Engineer: This site mixes aromatic and sulfur-bearing side chains with charged groups, spread over loops and strands. A binder has to cover the greasy parts without leaving polar groups stranded. The target is peptide-methionine (R)-S-oxide reductase from an unclassified Pseudoalteromonas, and the binder is a nanobody.

Target sequence: MKTCWTKHLTQEQKAVCEHGGTEYPHTGEYNNHFEKGVYACICCKLPLFDGDSKFKTGCGWPAFVKPFDNAVKYLVDETHGMKRTEVRCNKCDSHLGHVFDDGPTEEGTRYCINSICLSFDNYN

Starting nanobody: QVQLQESGGGLVQAGGSLRLSCTTSGLTFSEINSSWFRQAPGEEREFVGAINSDDSGTDYADSVKGRFTISRDNAKNTFYLQMNSLKTEDTAVYYCAATPFSQRRYEGSRIYWGQGTQVTVSS

Computed backbone of the complex, before any changes:
């Protein structure tokens, strides 16, 4: 399933979305991007995050408070001596990033998402 | 263990200046992105500004652009927030935050928070 969704992606996009890498901080197209619209999966175009859910953190990756309902799935990730929650696209299983409970908002959630895994559409 | 300690808060008159410091330990300083947040009573913690690990970029909230400057001193493992032309609206507890990063997968993406330092701007 992943391979048919990713055949038109660049090698850099595949390294993150298909193979679970992490883009270098502060380099992503959407890291400092704050507009009304929708961020969708680069692989399958499923809508993932509303632009209104995006907030600044200084962490170097796009941060969101919450995804659209049923847009993402969660996996336990125990790599690097840590226990983290991986976030994947619920439609195509592409790696997106991680979710944390350390955010600055009242909800406290921070979806830390690789910009290279997203596309943007400004639904005016 | 990771520790962030803010200092330099206090009372200052509107129009004045104050410099906050955030000393870090337990992290590799060259691999930290740093940011400042603030929280007024009854409000959510809000972003003030950030500096990346190699000083190549800074970002600021619109409300503080031109008045606040973030810098770092690698020899002292310390981040600074220089606050000029202070307004009563800048009154808040100021928090230092640090995000370690890694070129390897999933490493260095959590936020470590300091305990905060009070800044009070009187009219």
């Amino acid at each position: 399933m992943k391979t048919c969704w990713t055949k038109h992606l660049t090698q850099e996009q595949k390294a993150v979305c298909e193979h679970g890498g992490t883009e270098y901080p502060h380099t992503g197209e959407y890291n400092n991007h704050f507009e009304k619209g929708v961020y969708a999966c680069i692989c399958c175009k499923l809508p993932l995050f509303d632009g209104d859910s995006k907030f600044k953190t200084g962490c170097g990756w796009p941060a969101f408070v919450k995804p659209f309902d049923n847009a993402v799935k969660y996996l336990v990730d125990e790599t690097h001596g840590m226990k983290r929650t991986e976030v994947r696209c619920n439609k195509c299983d592409s790696h997106l990033g991680h979710v944390f409970d350390d955010g600055p908002t009242e909800e406290g959630t921070r979806y830390c998402i690789n910009s290279i895994c997203l596309s943007f559409d400004n639904y005016n | 263990q990771v520790q962030l300690q803010e200092s330099g808060g206090g009372l200052v008159q509107a129009g004045g200046s104050l410099r906050l410091s955030c000393t870090t330990s337990g992290l590799t300083f060259s691999e930290i992105n740093s940011s400042w947040f603030r929280q007024a009573p009854g409000e959510e913690r809000e972003f003030v500004g950030a500096i990346n690990s190699d000083d190549s970029g800074t970002d600021y909230a619109d409300s503080v652009k031109g008045r606040f400057t973030i810098s770092r001193d690698n020899a002292k493992n310390t981040f600074y927030l220089q606050m000029n032309s202070l307004k009563t609206e800048d009154t808040a507890v100021y928090y230092c935050a640090a995000t370690p990063f890694s070129q390897r997968r999933y490493e260095g993406s959590r936020i470590y928070w300091g305990q905060g330092t009070q800044v009070t701007v009187s009219s």

Analyst: Every structure and binding outcome here is computed, not measured. Numbering runs sequentially along each chain, with no antibody scheme. Each trial edits the baseline, the best nanobody so far.

Engineer: The first trial changes tyrosine 106 to serine, glycine 108 to alanine and isoleucine 111 to threonine, all in CDR3. Tyr106's backbone hydrogen-bonds to target Arg84, Gly108 grazes target Trp61 and Met82, and Ile111 rests on target Cys59, Asp102 and Arg110. What is the impact on binding strength?

Analyst: Predicted binding strength falls sharply. No reliable pose emerges, so I can't assign blame among the edits.

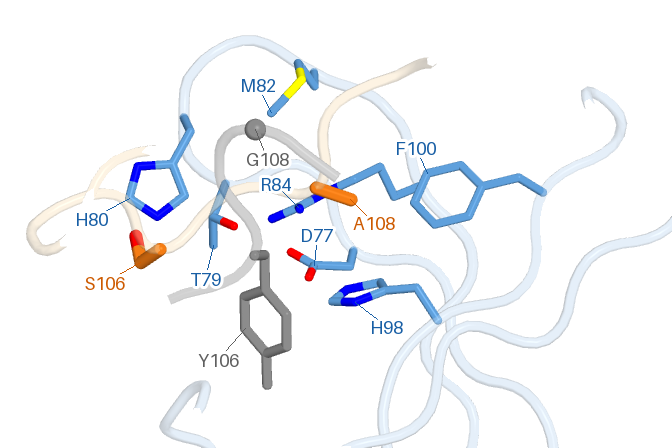
Tyrosine 106 to serine and glycine 108 to alanine, overlaid on the earlier pose near target His80, Met82 and Arg84, with old side chains gray, new ones orange and target residues blue. In every panel, a dashed line is a polar contact in that particular model; the text counts only contacts that most of the models share.

Engineer: Now isoleucine 111 to glycine alone. Besides that packing, its backbone hydrogen-bonds to target Asp102. Keep or toss?

Analyst: Toss; predicted binding is far worse, with no settled pose. Glycine removes the branched side chain and frees the backbone, which probably costs an anchor.

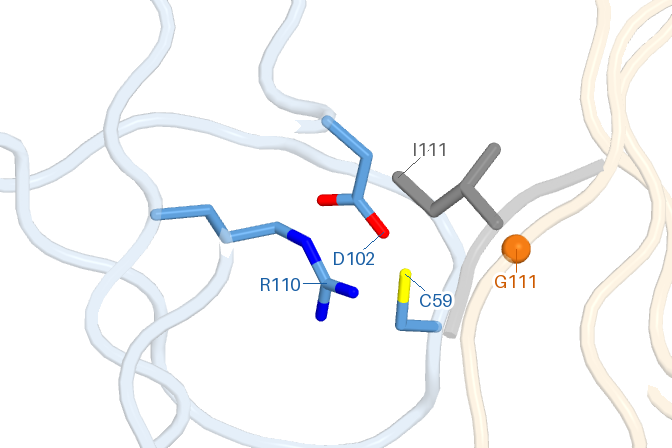
Isoleucine 111 to glycine, overlaid on the earlier pose beside target Cys59, Asp102 and Arg110.

Engineer: With arginine 105 to asparagine, in CDR3, is binding tightened or loosened? Arg105's backbone hydrogen-bonds to target His80.

Analyst: Greatly tightened, by the look of the model, so this becomes the baseline. Asn105 makes no lasting contact, but binder Glu107 gains a hydrogen bond to target Thr22. Shedding a long, positive side chain may let the loop settle differently.

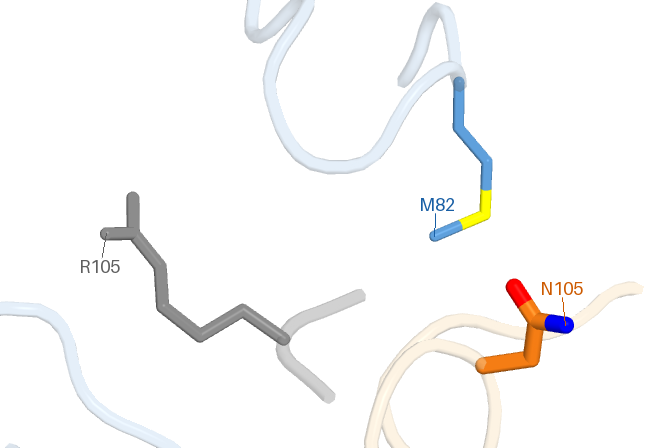
Arginine 105 to asparagine near target Met82, with the old binder overlaid on the new pose.

Engineer: Take asparagine 33 to tyrosine and serine 35 to glycine in CDR1, plus phenylalanine 101 to leucine in CDR3. On the target, Asn33 hydrogen-bonds to His26, Ser35 bonds to the Thr57 backbone, and Phe101 lies against Tyr24 and Pro25. An upgrade?

Analyst: No, a large predicted downgrade. Tyr33 still bonds to target His26, but Gly35 and Leu101 lose their contacts, and binder Tyr106 shifts from target Tyr24 toward His80 and Met82. A weakened hold on the Tyr24 loop could contribute.

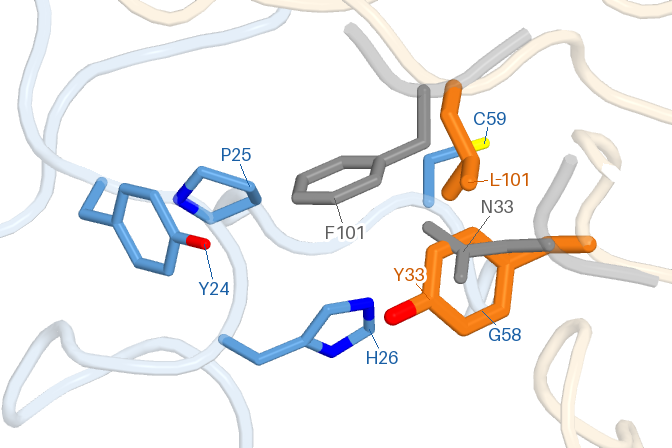
Asparagine 33 to tyrosine and phenylalanine 101 to leucine, near target Tyr24, Pro25 and His26.

Engineer: Next, asparagine 33 to methionine and, in CDR2, aspartate 59 to serine. Asn33 bonds to target His26, and Asp59 forms a salt bridge with target Lys56. How does binding respond?

Analyst: Predicted strength drops steeply. Met33 settles against target Cys59 and Trp61, while Ser59 has no steady partner. The new packing apparently can't repay the lost polar interactions.

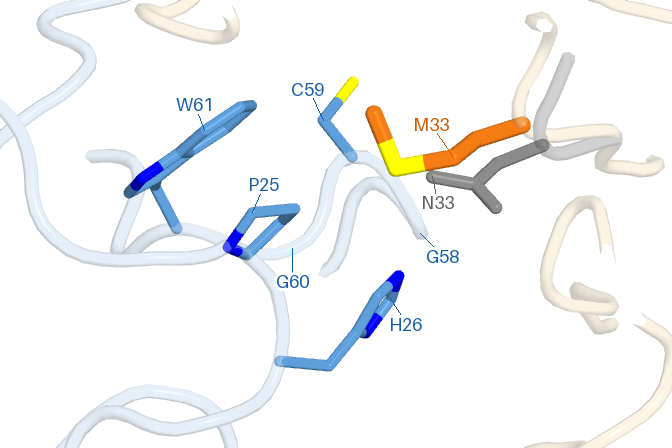
Asparagine 33 to methionine, among target His26, Cys59 and Trp61.

Engineer: Asparagine 33 to aspartate, with glutamate 107 to alanine and arginine 110 to lysine in CDR3: keep or toss? Asn33 bonds to target His26, Glu107 bonds to target Thr22, and binder Arg110 skims target Phe100, Asp102 and Arg110.

Analyst: Toss; modelled binding worsens. Asp33 retains its bond, Lys110 stays peripheral, and Ala107's backbone bonds to target Thr22, Arg84 and His98. Those contacts don't explain the decline.

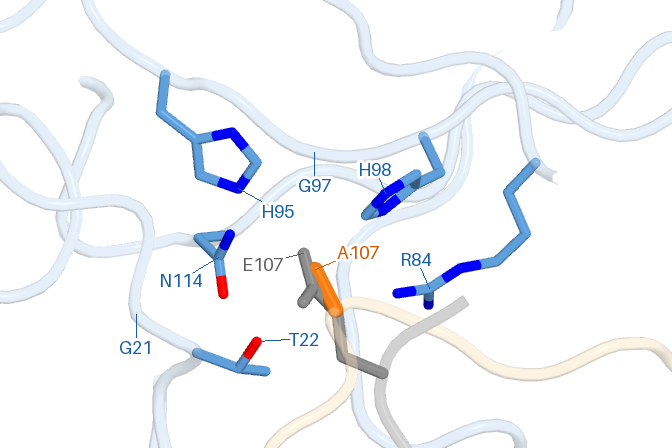
Glutamate 107 to alanine, near target Thr22, Arg84 and His98.

Engineer: Does aspartate 59 to asparagine, by itself, tighten or loosen binding? That is the salt-bridge partner of target Lys56.

Analyst: It loosens it, as modelled. Asn59 only brushes target Asn32 and Lys56, although binder Arg110 picks up a salt bridge with target Asp101. Asparagine has nearly aspartate's shape, so the missing charge is the likely cause.

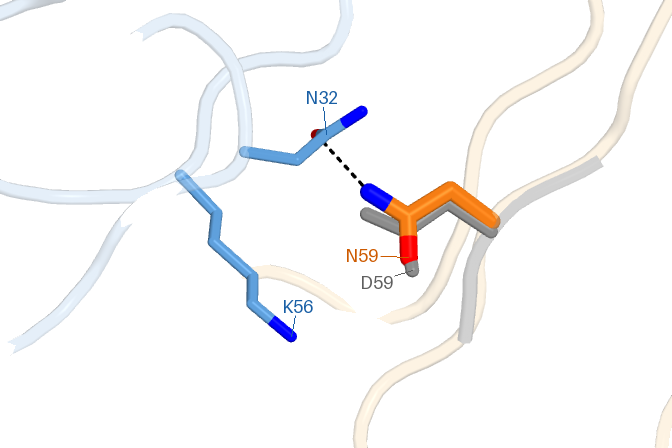
Aspartate 59 to asparagine, beside target Asn32 and Lys56.

Engineer: Is asparagine 33 to leucine, replacing the group bonded to target His26, an upgrade?

Analyst: No, a predicted downgrade. Leu33 leans on target Cys59, but the His26 bond disappears, as does binder Ser35's bond to target Thr57. A greasy side chain here seems to unsettle its polar neighbors.

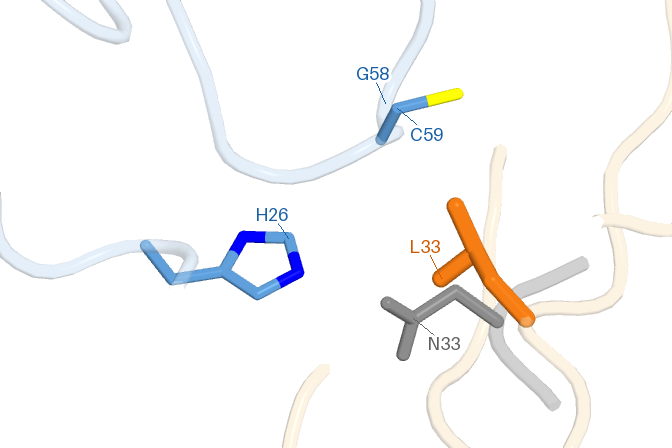
Asparagine 33 to leucine, near target His26, Gly58 and Cys59.

Engineer: Consider serine 35 to threonine and, in CDR3, serine 109 to lysine. Ser35 bonds to the target's Thr57 backbone, and Ser109's backbone bonds to target Arg110. What happens to binding strength?

Analyst: It is predicted to fall heavily, and the model can't place the binder reliably. Either larger side chain might crowd the interface, and lysine adds positive charge near a target arginine.

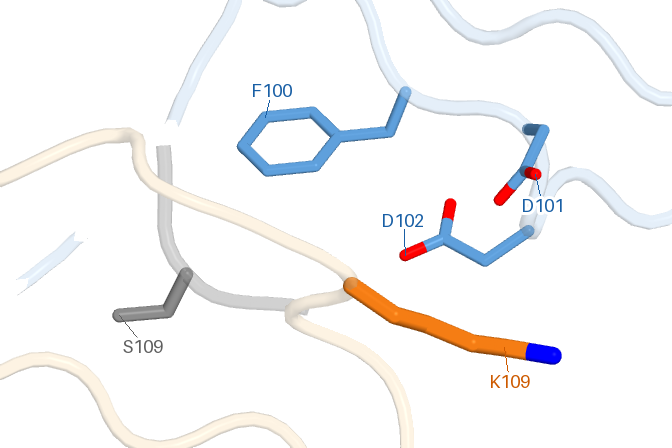
Serine 109 to lysine, overlaid on the earlier pose near target Phe100, Asp101 and Asp102.

Engineer: Glycine 108 to tyrosine, arginine 110 to glutamine and isoleucine 111 to tryptophan: keep or toss? Gly108 grazes target Arg84, binder Arg110 skims the region around target Phe100, and Ile111 sits on target Cys59, Asp102 and Arg110.

Analyst: Toss; expected binding is much worse, without a trustworthy pose. Tryptophan may not fit isoleucine's space, but the edits can't be separated.

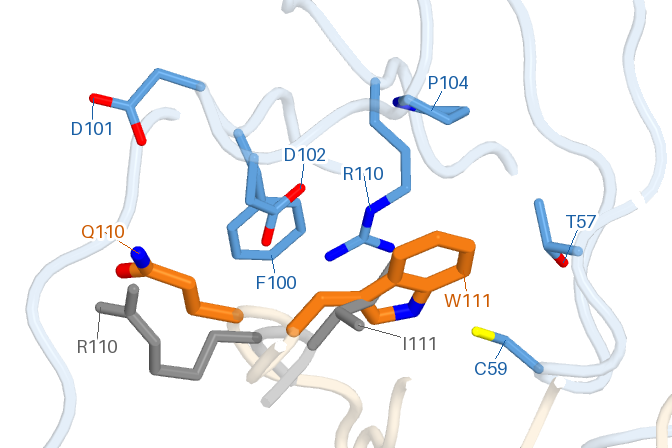
Isoleucine 111 to tryptophan and arginine 110 to glutamine, near target Cys59, Phe100, Asp102 and Arg110.

Engineer: What about asparagine 105 to aspartate with glycine 108 to phenylalanine? Asn105 has no steady contact, and Gly108 just reaches target Arg84. Tighter or looser?

Analyst: Much tighter in the prediction, and both edits enter the baseline. Phe108 nestles among target Thr22, Trp61, Gly97, His98, Phe100, Cys112, Ile113 and Asn114, while its backbone bonds to Arg84. Asp105 stays unengaged, and binder Asn33 loses its bond to target His26. Burying a ring in a vacant pocket is the plausible explanation, though neither edit is tested alone.

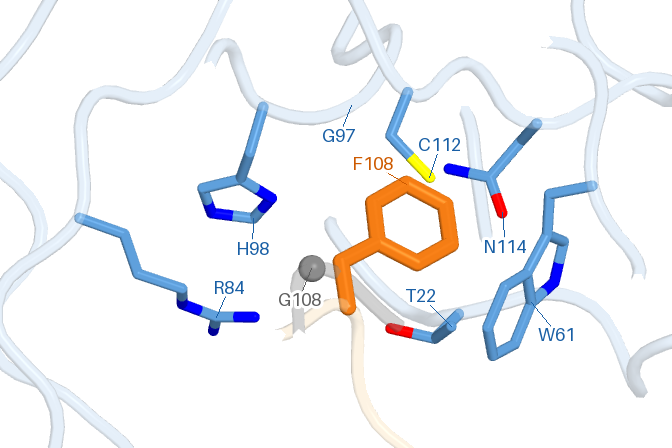
Glycine 108 to phenylalanine, surrounded by target Thr22, Trp61, His98, Cys112 and Asn114.

Engineer: Now arginine 104 to threonine, tyrosine 106 to valine and glutamate 107 to valine, all in CDR3. Arg104 has no stable partner, and Tyr106 lies along target Thr22 through Pro25. Glu107 bonds to target Thr22 and His80, packs against His80 and Met82, and pairs with Arg84. An upgrade?

Analyst: No, more of a predicted sidegrade, so the baseline stays. Thr104 remains free, Val106 touches target Thr22, Tyr24 and Trp61, and Val107 keeps only the His80 and Met82 packing. Glu107's polar bonds may be dispensable, or their loss offset by the other edits.

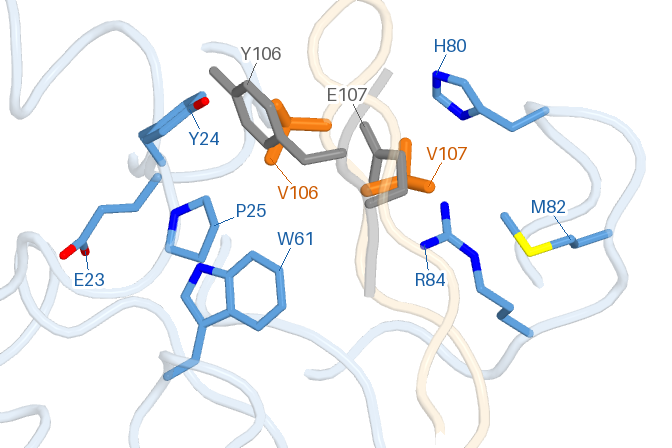
Tyrosine 106 to valine and glutamate 107 to valine, near target Tyr24, Trp61, His80 and Met82.

Engineer: What is the effect of aspartate 54 to glutamate? This CDR2 residue makes no consistent contact.

Analyst: Predicted binding is essentially unaffected, and the edit isn't carried forward. The longer Glu54 reaches target Tyr24, packing and hydrogen-bonding there. Restraining and desolvating a flexible acid may cost about what that contact gains.

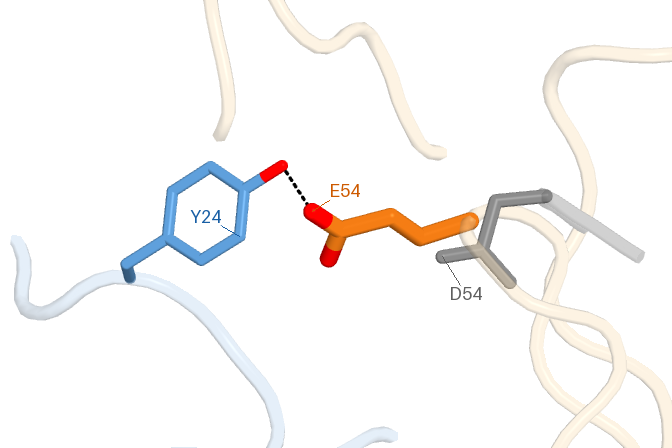
Aspartate 54 to glutamate, beside target Tyr24.

Engineer: Asparagine 52 to arginine in CDR2, with phenylalanine 101 to methionine and glutamine 103 to tyrosine in CDR3: keep or toss? Asn52 brushes target His26, Phe101 rests on target Pro25, and Gln103 has no steady contact.

Analyst: Keep; predicted binding improves, and all three join the baseline. Arg52 lies against target His26, Met101 spans Pro25 and Trp61, and Tyr103 covers Pro25 and His26 while hydrogen-bonding to the histidine. Together they probably enclose that target loop better, but none earns individual credit.

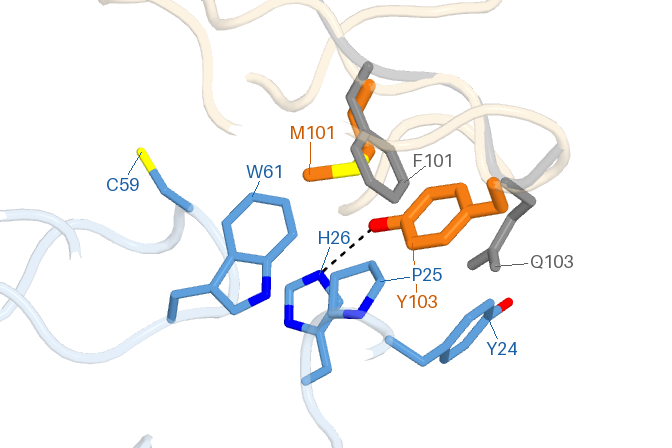
Phenylalanine 101 to methionine and glutamine 103 to tyrosine, around target Pro25, His26 and Trp61.

Engineer: Do asparagine 33 to arginine, tyrosine 106 to methionine and arginine 110 to threonine tighten or loosen binding? Asn33 now grazes target His26, Gly58 and Cys59, Tyr106 covers target Thr22 through Pro25, and binder Arg110 leans on target Phe100.

Analyst: They loosen it greatly, going by the prediction. No dependable pose forms, so there are no contacts to point to a culprit.

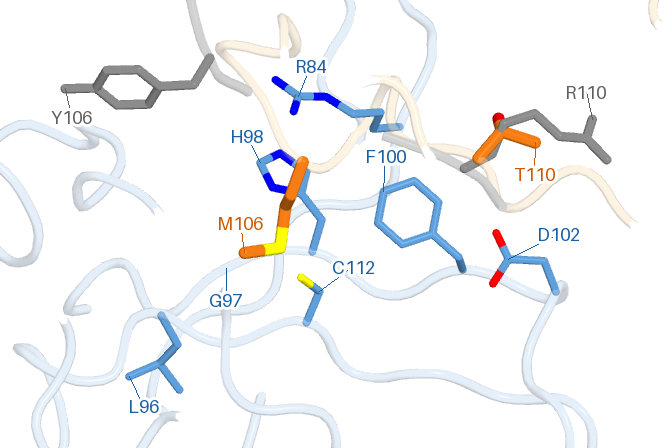
Tyrosine 106 to methionine and arginine 110 to threonine, overlaid on the earlier pose near target Arg84, His98 and Phe100.

Engineer: Are tyrosine 106 to lysine and serine 109 to arginine an upgrade? Tyr106 has that same packing, and Ser109's backbone bonds to target Arg110.

Analyst: No, a major downgrade in the model. Arg109 preserves the backbone bond, but Lys106 disengages, and binder Tyr103 lets go of target His26. Lysine likely prefers water to that surface, though the arginine may also hurt.

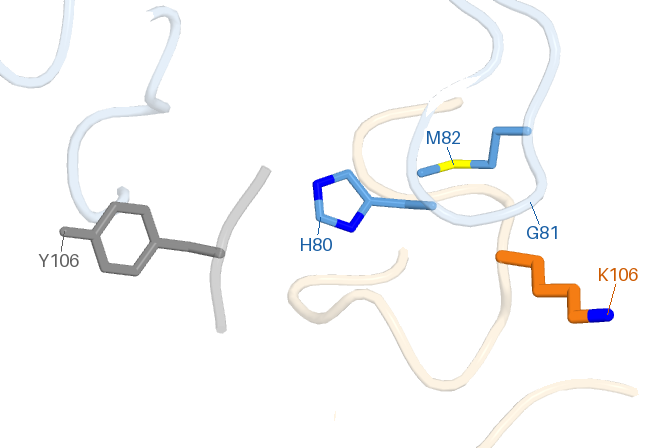
Tyrosine 106 to lysine near target His80 and Met82, with the old binder overlaid on the new pose.

Engineer: How does tyrosine 106 to proline alone, again against target Thr22 through Pro25, affect binding strength?

Analyst: Computed strength decreases. Pro106 touches target Tyr24, Pro25 and Trp61 but leaves Thr22 and Glu23. Reduced coverage or a constrained backbone could be responsible.

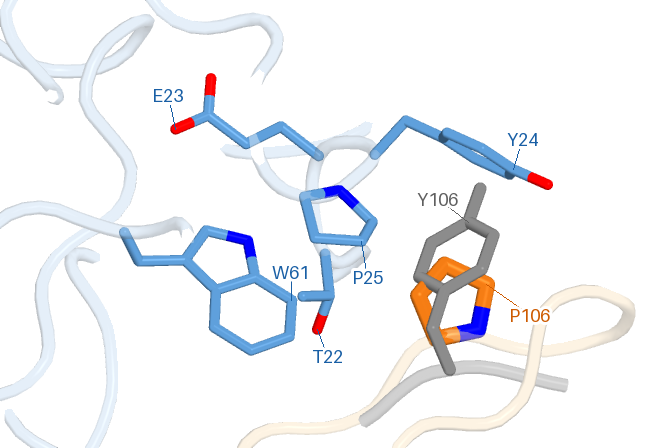
Tyrosine 106 to proline, beside target Thr22 through Pro25 and Trp61.

Engineer: Arginine 52 to leucine, tyrosine 106 to threonine and glutamate 107 to histidine: keep or toss? Arg52 rests on target His26, Tyr106 covers target Thr22 through Pro25, and Glu107 bonds to target Thr22, His80 and Arg84.

Analyst: Toss; predicted binding worsens. Leu52 still meets target His26, Thr106 touches Thr22, Tyr24 and Trp61, and His107 packs against His80 and Met82 without the polar bonds. The valines at 106 and 107 made similar contacts without a net loss, so binder Tyr103 slipping off target His26 here may matter more.

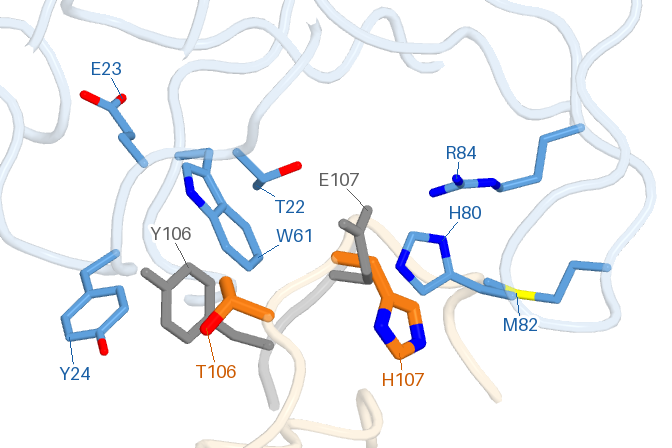
Tyrosine 106 to threonine and glutamate 107 to histidine, near target Tyr24, Trp61, His80 and Arg84.

Engineer: Which design comes out best, and what does this target want?

Analyst: The best carries Arg52, Met101, Tyr103, Asp105 and Phe108. It is predicted to bind far better than the start, with a confidently modelled interface.

Final nanobody: QVQLQESGGGLVQAGGSLRLSCTTSGLTFSEINSSWFRQAPGEEREFVGAIRSDDSGTDYADSVKGRFTISRDNAKNTFYLQMNSLKTEDTAVYYCAATPMSYRDYEFSRIYWGQGTQVTVSS

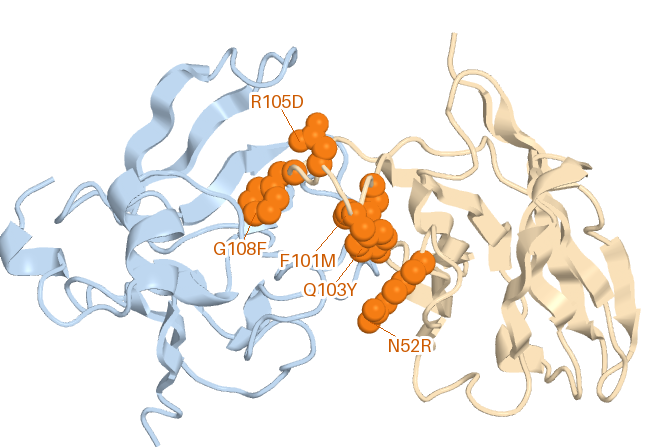
The final complex, with the target pale blue, the binder pale orange and side chains that differ from the start as orange spheres.

Analyst: The predictions favor an interface led by CDR3. They favor phenylalanine at binder position 108, in the pocket lined by target Trp61, His98 and Phe100, and isoleucine at 111, against target Cys59, Asp102 and Arg110. Position 105 does better short and polar than as arginine. Binder Arg52, Met101 and Tyr103 work as a group around target Pro25 and His26. Tyrosine is the safest choice at 106, although valines at 106 and 107 are tolerated in one combination.

Outside CDR3, the predictions favor an acid at binder position 59, facing target Lys56, and retaining the small, polar Asn33 and Ser35. Binder framework residues Phe37, Arg45, Phe47 and Trp113 supply packing around target Thr57 and Pro104.

They disfavor glycine at binder position 111, proline at 106, leucine at 33 and a neutralized 59. Long, positive side chains at 109 are also suspect, though they appear only alongside other edits. An extra contact at the rim, like binder Glu54's, need not improve predicted binding.